# Designing a minibinder for a Pseudoalteromonas Hpt domain

Our target is an Hpt domain protein from Pseudoalteromonas: MFNQTTVKQLEADVGKDVLGQLFAVFKSEATKLTEQIMAVTTLDNDAVRFSHSLKSCARSYGADQLGALAETLEAHAKNNDTAFFAERALLPEIHSATMAAIPIS

Our starting binder is: DEEEDEILRRKFLRLLAQLIRFLRNKGDDDDVDEDEVRDVARRFRRLIRQVRRRGLMPDSDADRIEAFVRYVEERR

Predicted structure:
């Protein structure tokens, strides 16, 4: 689900055509980061970096639900909290729903 | 060369995405360095000139994006 205020502001900032291209970049990046987070086996600096990157890119496009999950994962990774592994179980579903909701596919 | 144009277009989009991240995450993430934003914006302006010279987007689109870059850099 995308924050419409954010999407409208981005469209005003960069134009409809460029925004469409940026959503394709977002889709590729968010998918790669999701795969990287699901591959984490230890709560090291990579777990923090991947989670932070996903939070950051999701918020940039108004994907607030994906961003909120990534923020939670980042916090767990920073605290070496194994709740990370339980919470990331939500990531495939939320990622898939976010990708399906991208306005340009 | 179309391969070079595609590389340039991809680099353009990645730097633009980075500037958007700086703008959208500034209030929530104090990791954003103003010197880094200024450096990225300077690099991006060089890319916009290349994009215009090679005709990779309409001038009206390039104008809009240059205004956006100035807005991000000025920080109201």
């Amino acid at each position: 689900m995308f924050n419409q205020t954010t999407v409208k502001q981005l469209e005003a900032d960069v134009g409809k055509d460029v925004l469409g291209q940026l959503f394709a970049v977002f889709k590729s990046e968010a998918t790669k980061l999701t795969e990287q987070i699901m591959a984490v086996t230890t709560l090291d600096n990579d777990a923090v970096r991947f989670s932070h990157s996903l939070k950051s890119c999701a918020r940039s496009y108004g994907a607030d639900q994906l961003g909120a999950l990534a923020e939670t994962l980042e916090a767990h990774a920073k605290n070496n909290d194994t709740a990370f592994f339980a919470e990331r179980a939500l990531l495939p579903e939320i990622h898939s729903a976010t990708m399906a909701a991208i306005p340009i596919s | 060369d179309e391969e070079e144009d595609e590389i340039l277009r991809r680099k353009f989009l990645r730097l633009l995405a980075q500037l958007i991240r700086f703008l959208r995450n500034k209030g929530d993430d104090d990791d954003v360095d103003e010197d880094e934003v200024r450096d990225v914006a300077r690099r991006f302006r060089r890319l916009i000139r290349q994009v215009r010279r090679r005709g990779l987007m309409p001038d009206s689109d390039a104008d809009r994006i240059e205004a956006f870059v100035r807005y991000v850099e000025e920080r109201r």

Every structure and every verdict on binding here comes from computation, not from measurement.

## Helix 1 and its neighbours

We begin with I20->S + D29->Y + F68->N, which leaves us with a much weaker predicted binder. In the starting design, our first baseline, I20 rests on target L10, F68 covers target D13 and V14, and D29 hydrogen-bonds to target H52. The variant has no reliable pose, but trading two hydrophobic side chains for small polar ones plausibly costs packing.

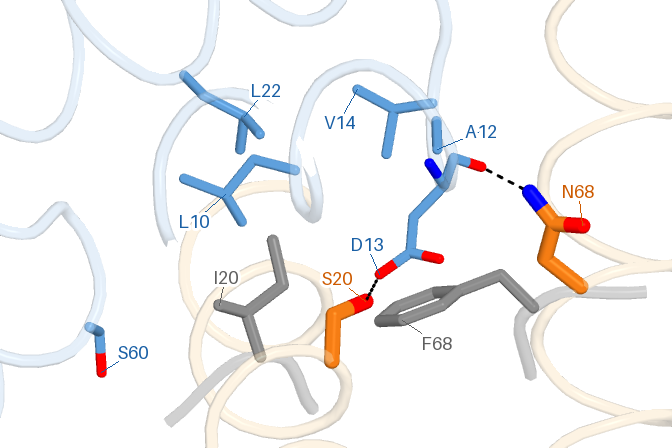
I20->S and F68->N near target L10, D13 and V14, with old side chains gray, new ones orange and target residues blue. These views use one predicted model apiece and draw its polar contacts as dashes; the text follows the consensus of the predictions, so the two can differ.

Owing to R9->H + A17->Q + L23->M + N25->L, the modelled complex weakens. The first three positions only graze the target, whereas N25 hydrogen-bonds to target S56 and S60. A leucine side chain cannot do that, which makes it a suspect, although the new pose is uncertain.

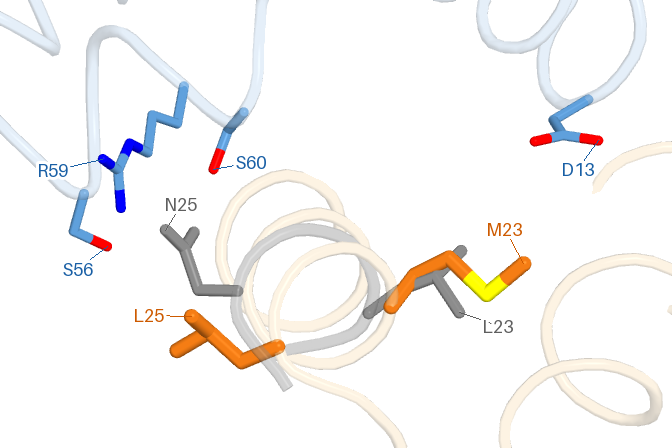
N25->L and L23->M near target D13, S56 and S60.

Predicted binding after R9->Q + L13->V + L16->Q + F68->L is far worse than the baseline's. Binder L13 normally lies against target Q21, L22 and V25, and binder L16 against target V14 and L22. Without a dependable pose, we can only infer that shortening one leucine and making the other polar loosens this patch.

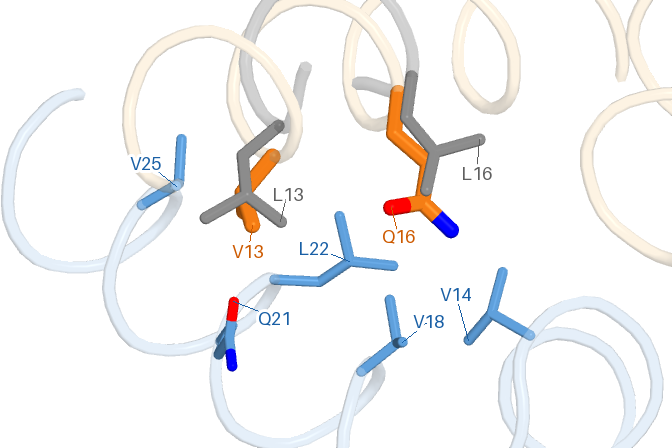
L13->V and L16->Q near target V14, Q21, L22 and V25.

Next, L16->W + R21->Y + N25->S + R64->K: computed binding deteriorates sharply. Tyrosine cannot keep the salt bridge from binder R21 to target E29, and tryptophan may crowd target V14 and L22. The variant cannot be placed reliably, so the cause stays open.

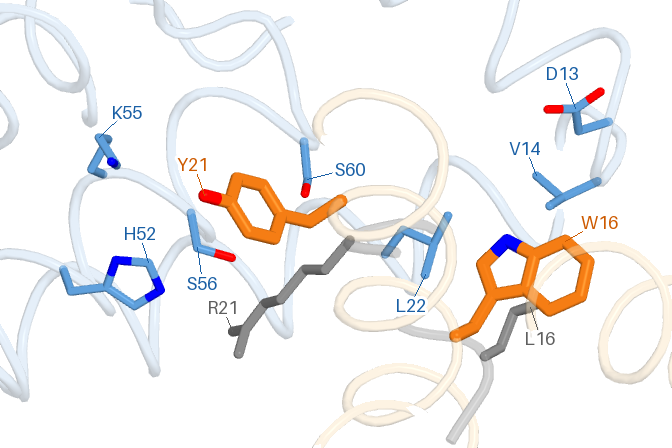
R21->Y and L16->W near target V14, L22, H52 and S56.

## Around target D13 and V14

It seems from the prediction that R21->V + L23->Y + R24->Y + Y71->R binds far more strongly than the baseline. Where binder R24 lies against target T6 and S60, Y24 also reaches target Q9 and L10, hydrogen-bonding to their backbone and to target D13. On helix 3, R71 forms a salt bridge with that same aspartate, where Y71 has no lasting contact. A broad ring with a polar tip, plus a nearby positive charge, appears to suit this partly hydrophobic, partly acidic surface.

Binder V21 and Y23 only brush the target, while I20 gains contact with target L22. The bridge to target E29 goes, as do hydrogen bonds to the side chains of target S56 and H52, and F68's contact with target V14. We cannot divide the credit, and all four substitutions enter the new baseline.

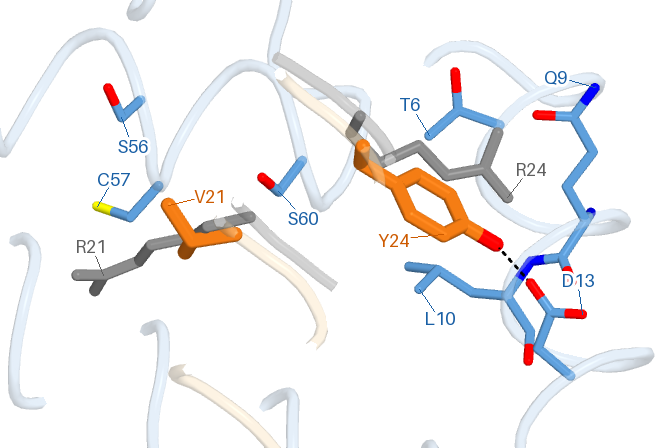
R24->Y and R21->V near target T6, Q9, L10, D13 and S60.

If you make V21->A + I65->D + R71->N in this binder, predicted binding goes down steeply. Asparagine gives up the charge that pairs with target D13, and aspartate puts a charge where I65 meets target V14 and V18. Either could hurt, though there is no trustworthy pose to check.

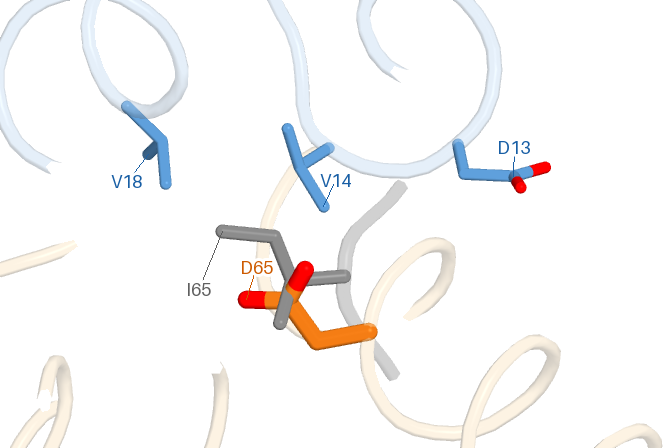
I65->D near target D13, V14 and V18.

L16->K + I20->V + F68->Y leaves the binder much weaker in the prediction, with no settled pose. In the baseline, L16 and I20 together cover target L10, V14 and L22. Burying a lysine there is probably costly, and valine has less reach than isoleucine.

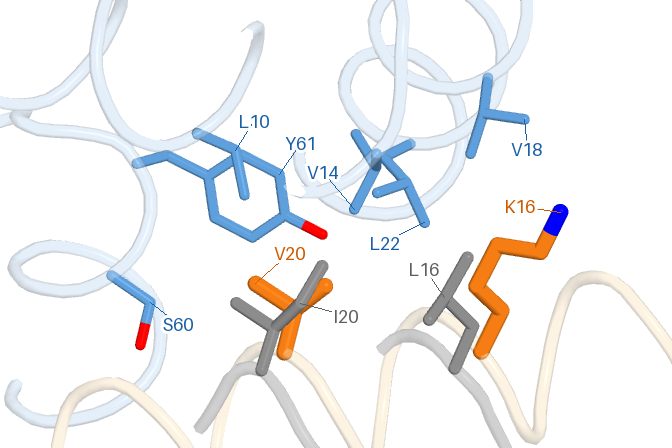
I20->V and L16->K near target L10, V14 and L22.

Owing to L16->Y + D29->E + I65->R + F68->L, the modelled complex weakens greatly. Binder L16 and I65 converge on target V14 from different helices. The new arrangement is uncertain, but larger, more polar side chains may fit poorly around that valine.

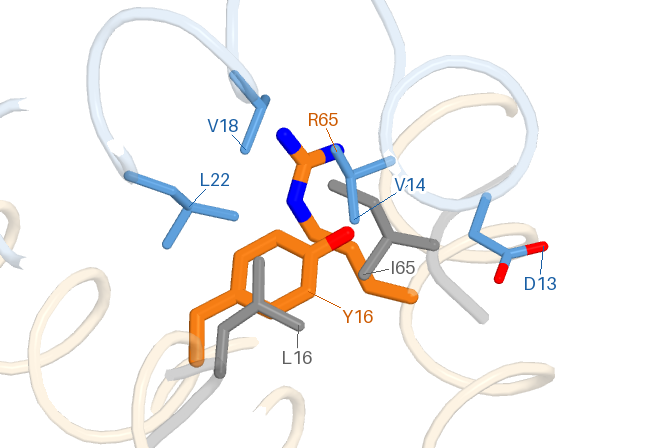
L16->Y and I65->R near target V14, V18 and L22.

Binding after L16->F + D28->H + R64->W is expected to be far worse than the baseline's. Histidine lacks the negative charge that pairs binder D28 with target R59. Tryptophan may also struggle to mimic the flexible R64, which runs along target D13 to G15 and hydrogen-bonds to the backbone of target A12. No reliable pose tests either idea.

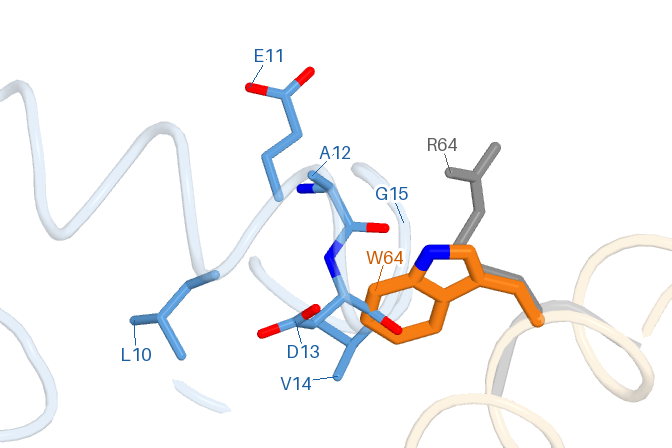
R64->W, laid onto the earlier design's pose, near target A12, D13, V14 and G15.

## The edge at target V18 and Q21

Now R9->N + F44->V + M57->V: predicted binding improves over the baseline. Binder N9 hydrogen-bonds to target Q21, where arginine has no lasting partner, and V57, in a loop, settles against target V18, which methionine only skims. Position 44, on helix 2, makes no steady target contact either way.

Nearby, binder P58 meets target D17, and binder D61 gains contact with target G15 and a hydrogen bond to the backbone of target D17, while binder R64 lets go of target D13 and G15. Perhaps shorter side chains let this edge sit closer. All three substitutions pass together into the baseline.

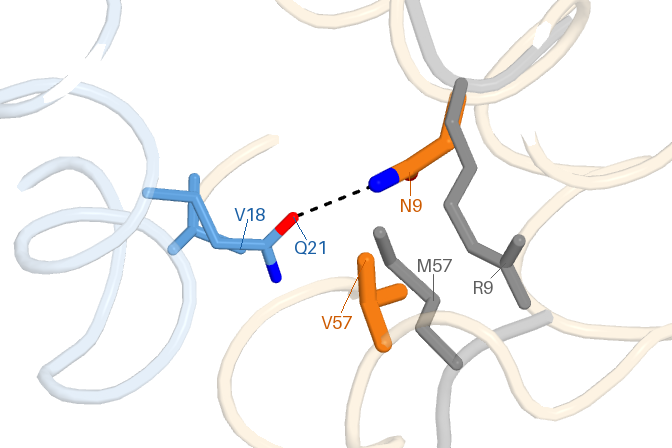
M57->V and R9->N near target V18 and Q21.

It seems that N9->E + L13->F + A17->E + Y24->H binds far less strongly than this baseline, as modelled. E9 loses the hydrogen bond to target Q21, and F13 trades target L22 and V25 for V18. Of the tyrosine's many partners, H24 keeps only target S60. E17 gains packing against target V25 and Y61, apparently too little to compensate.

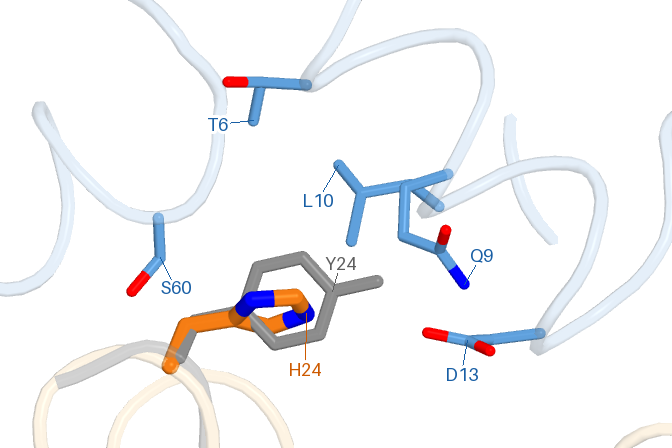
Y24->H near target T6, Q9, L10, D13 and S60.

## The end of helix 1 and the following loop

If you make Y24->W + L56->V + V57->A + F68->L, computed binding drops a long way. Tryptophan lacks the hydroxyl that Y24 offers near target D13, and alanine gives target V18 less surface than V57 does. Both explanations are tentative, since the pose is unresolved.

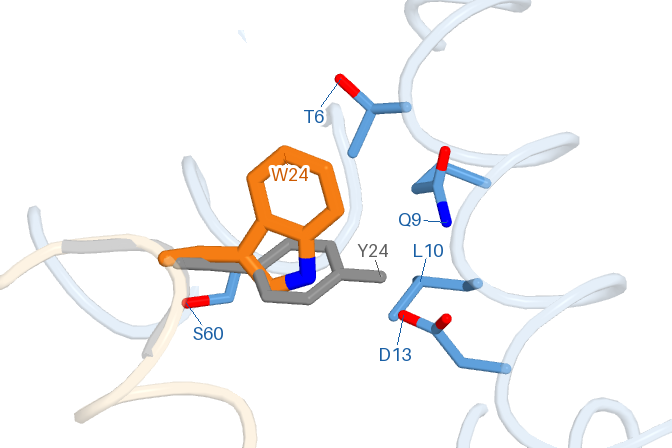
Y24->W near target T6, Q9, L10, D13 and S60.

A17->V + N25->Q + I65->W + F68->Y leaves us a far weaker predicted binder, with no convincing pose. Every side chain grows. Glutamine may overshoot the hydrogen bonds from N25 to target S56 and S60, and tryptophan may be too bulky against target V14 and V18.

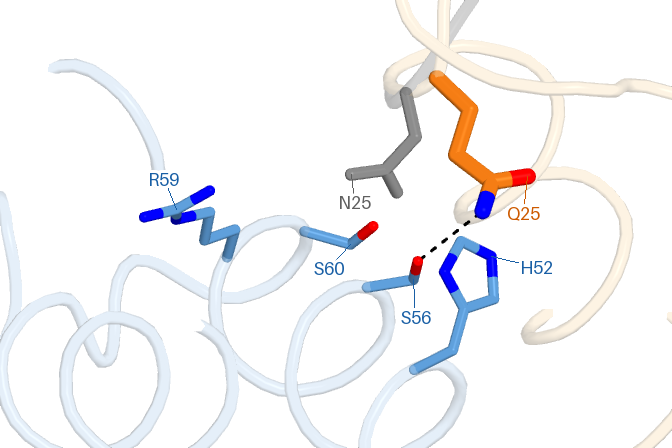
N25->Q near target H52, S56, R59 and S60.

Owing to A17->S + Y24->F + N25->H + I65->N, the complex is predicted to weaken. F24 still lies on target Q9 and L10 but loses the tyrosine's hydrogen bonds, suggesting that the hydroxyl matters. H25 disengages, N65 loses target V18, and binder D28 loses its bridge to target R59. A new hydrogen bond from S17 to target Y61 does not appear to cover these losses.

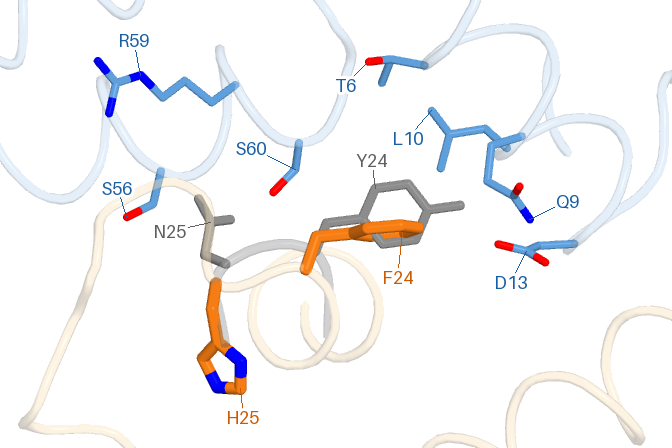
Y24->F and N25->H near target Q9, L10, S56 and S60.

Modelled binding after V21->L + Y24->S + N25->I is worse than the baseline's. L21 touches target S56, as valine does. The small S24 hydrogen-bonds to target S60 but abandons target T6, Q9, L10 and D13, while I25 finds no steady partner. Binder D28 again parts from target R59, so the loop may depend on how the helix end is anchored.

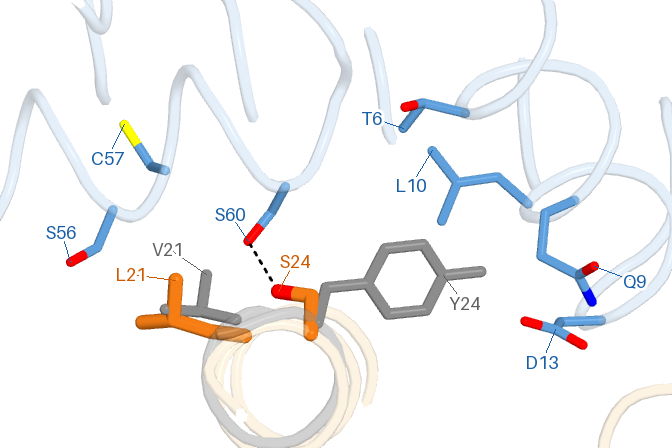
Y24->S and V21->L near target Q9, L10, S56 and S60.

Then L16->F + Y24->T + D28->E + R64->N: predicted binding deteriorates severely. F16 adds contact with target V18, but T24 holds only target S60. E28 loses the bridges that D28 makes to target K55 and R59, so charge alone seems insufficient. On helix 3, N64 and D61 no longer hydrogen-bond to the target backbone at A12, D17 and V18.

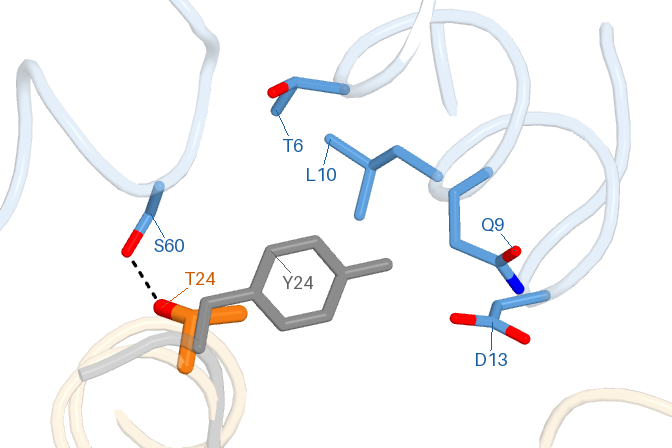
Y24->T near target T6, Q9, L10, D13 and S60.

It seems from the prediction that V21->A + N25->H + D29->P + F68->Q binds far less strongly than the baseline. A21 only grazes target S56, and H25 rests on that serine without the asparagine's hydrogen bonds. Proline may reshape the loop, where binder D31 gains a hydrogen bond to target H52 but D28 loses target R59. Q68 still touches target D13.

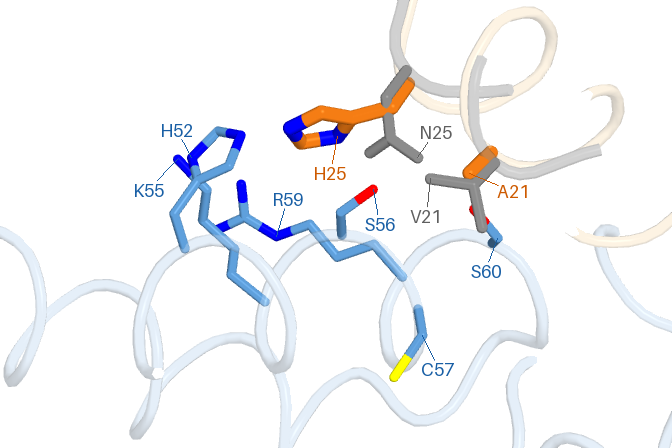
N25->H and V21->A near target H52, S56, R59 and S60.

## The interface as a whole

The best design carries R9->N + R21->V + L23->Y + R24->Y + F44->V + M57->V + Y71->R. Its interface is modelled with confidence, and it is predicted to bind far better than the start.

Its sequence is: DEEEDEILNRKFLRLLAQLIVFYYNKGDDDDVDEDEVRDVARRVRRLIRQVRRRGLVPDSDADRIEAFVRRVEERR

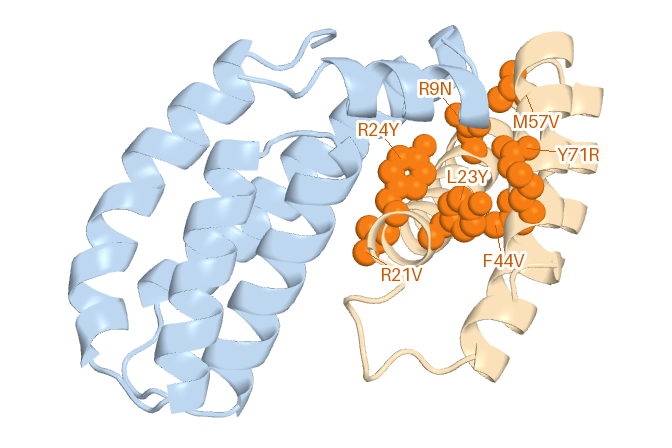
The whole final complex, with the target pale blue, the binder pale orange and side chains that differ from the start as orange spheres.

So what does this target want? Substitutions always come in groups here, so each preference is an inference. The predictions favor an aliphatic core of binder L13, L16, I20 and I65 over target L10, V14, V18, L22 and V25. At its edge, they favor a compact V57 against target V18 and a short, polar N9 beside target Q21.

Around that core, they favor tyrosine at binder position 24 for both packing and hydrogen bonds, asparagine at 25 for target S56 and S60, and aspartate at 28 for target K55 and R59. On helix 3, they favor D61 and R64 bonding to the target backbone, with F68 and a positive R71 beside target D13.

The predictions argue against charged, polar or bulky aromatic replacements in the aliphatic core, and against assuming that a close chemical relative can stand in for binder Y24, N25 or D28.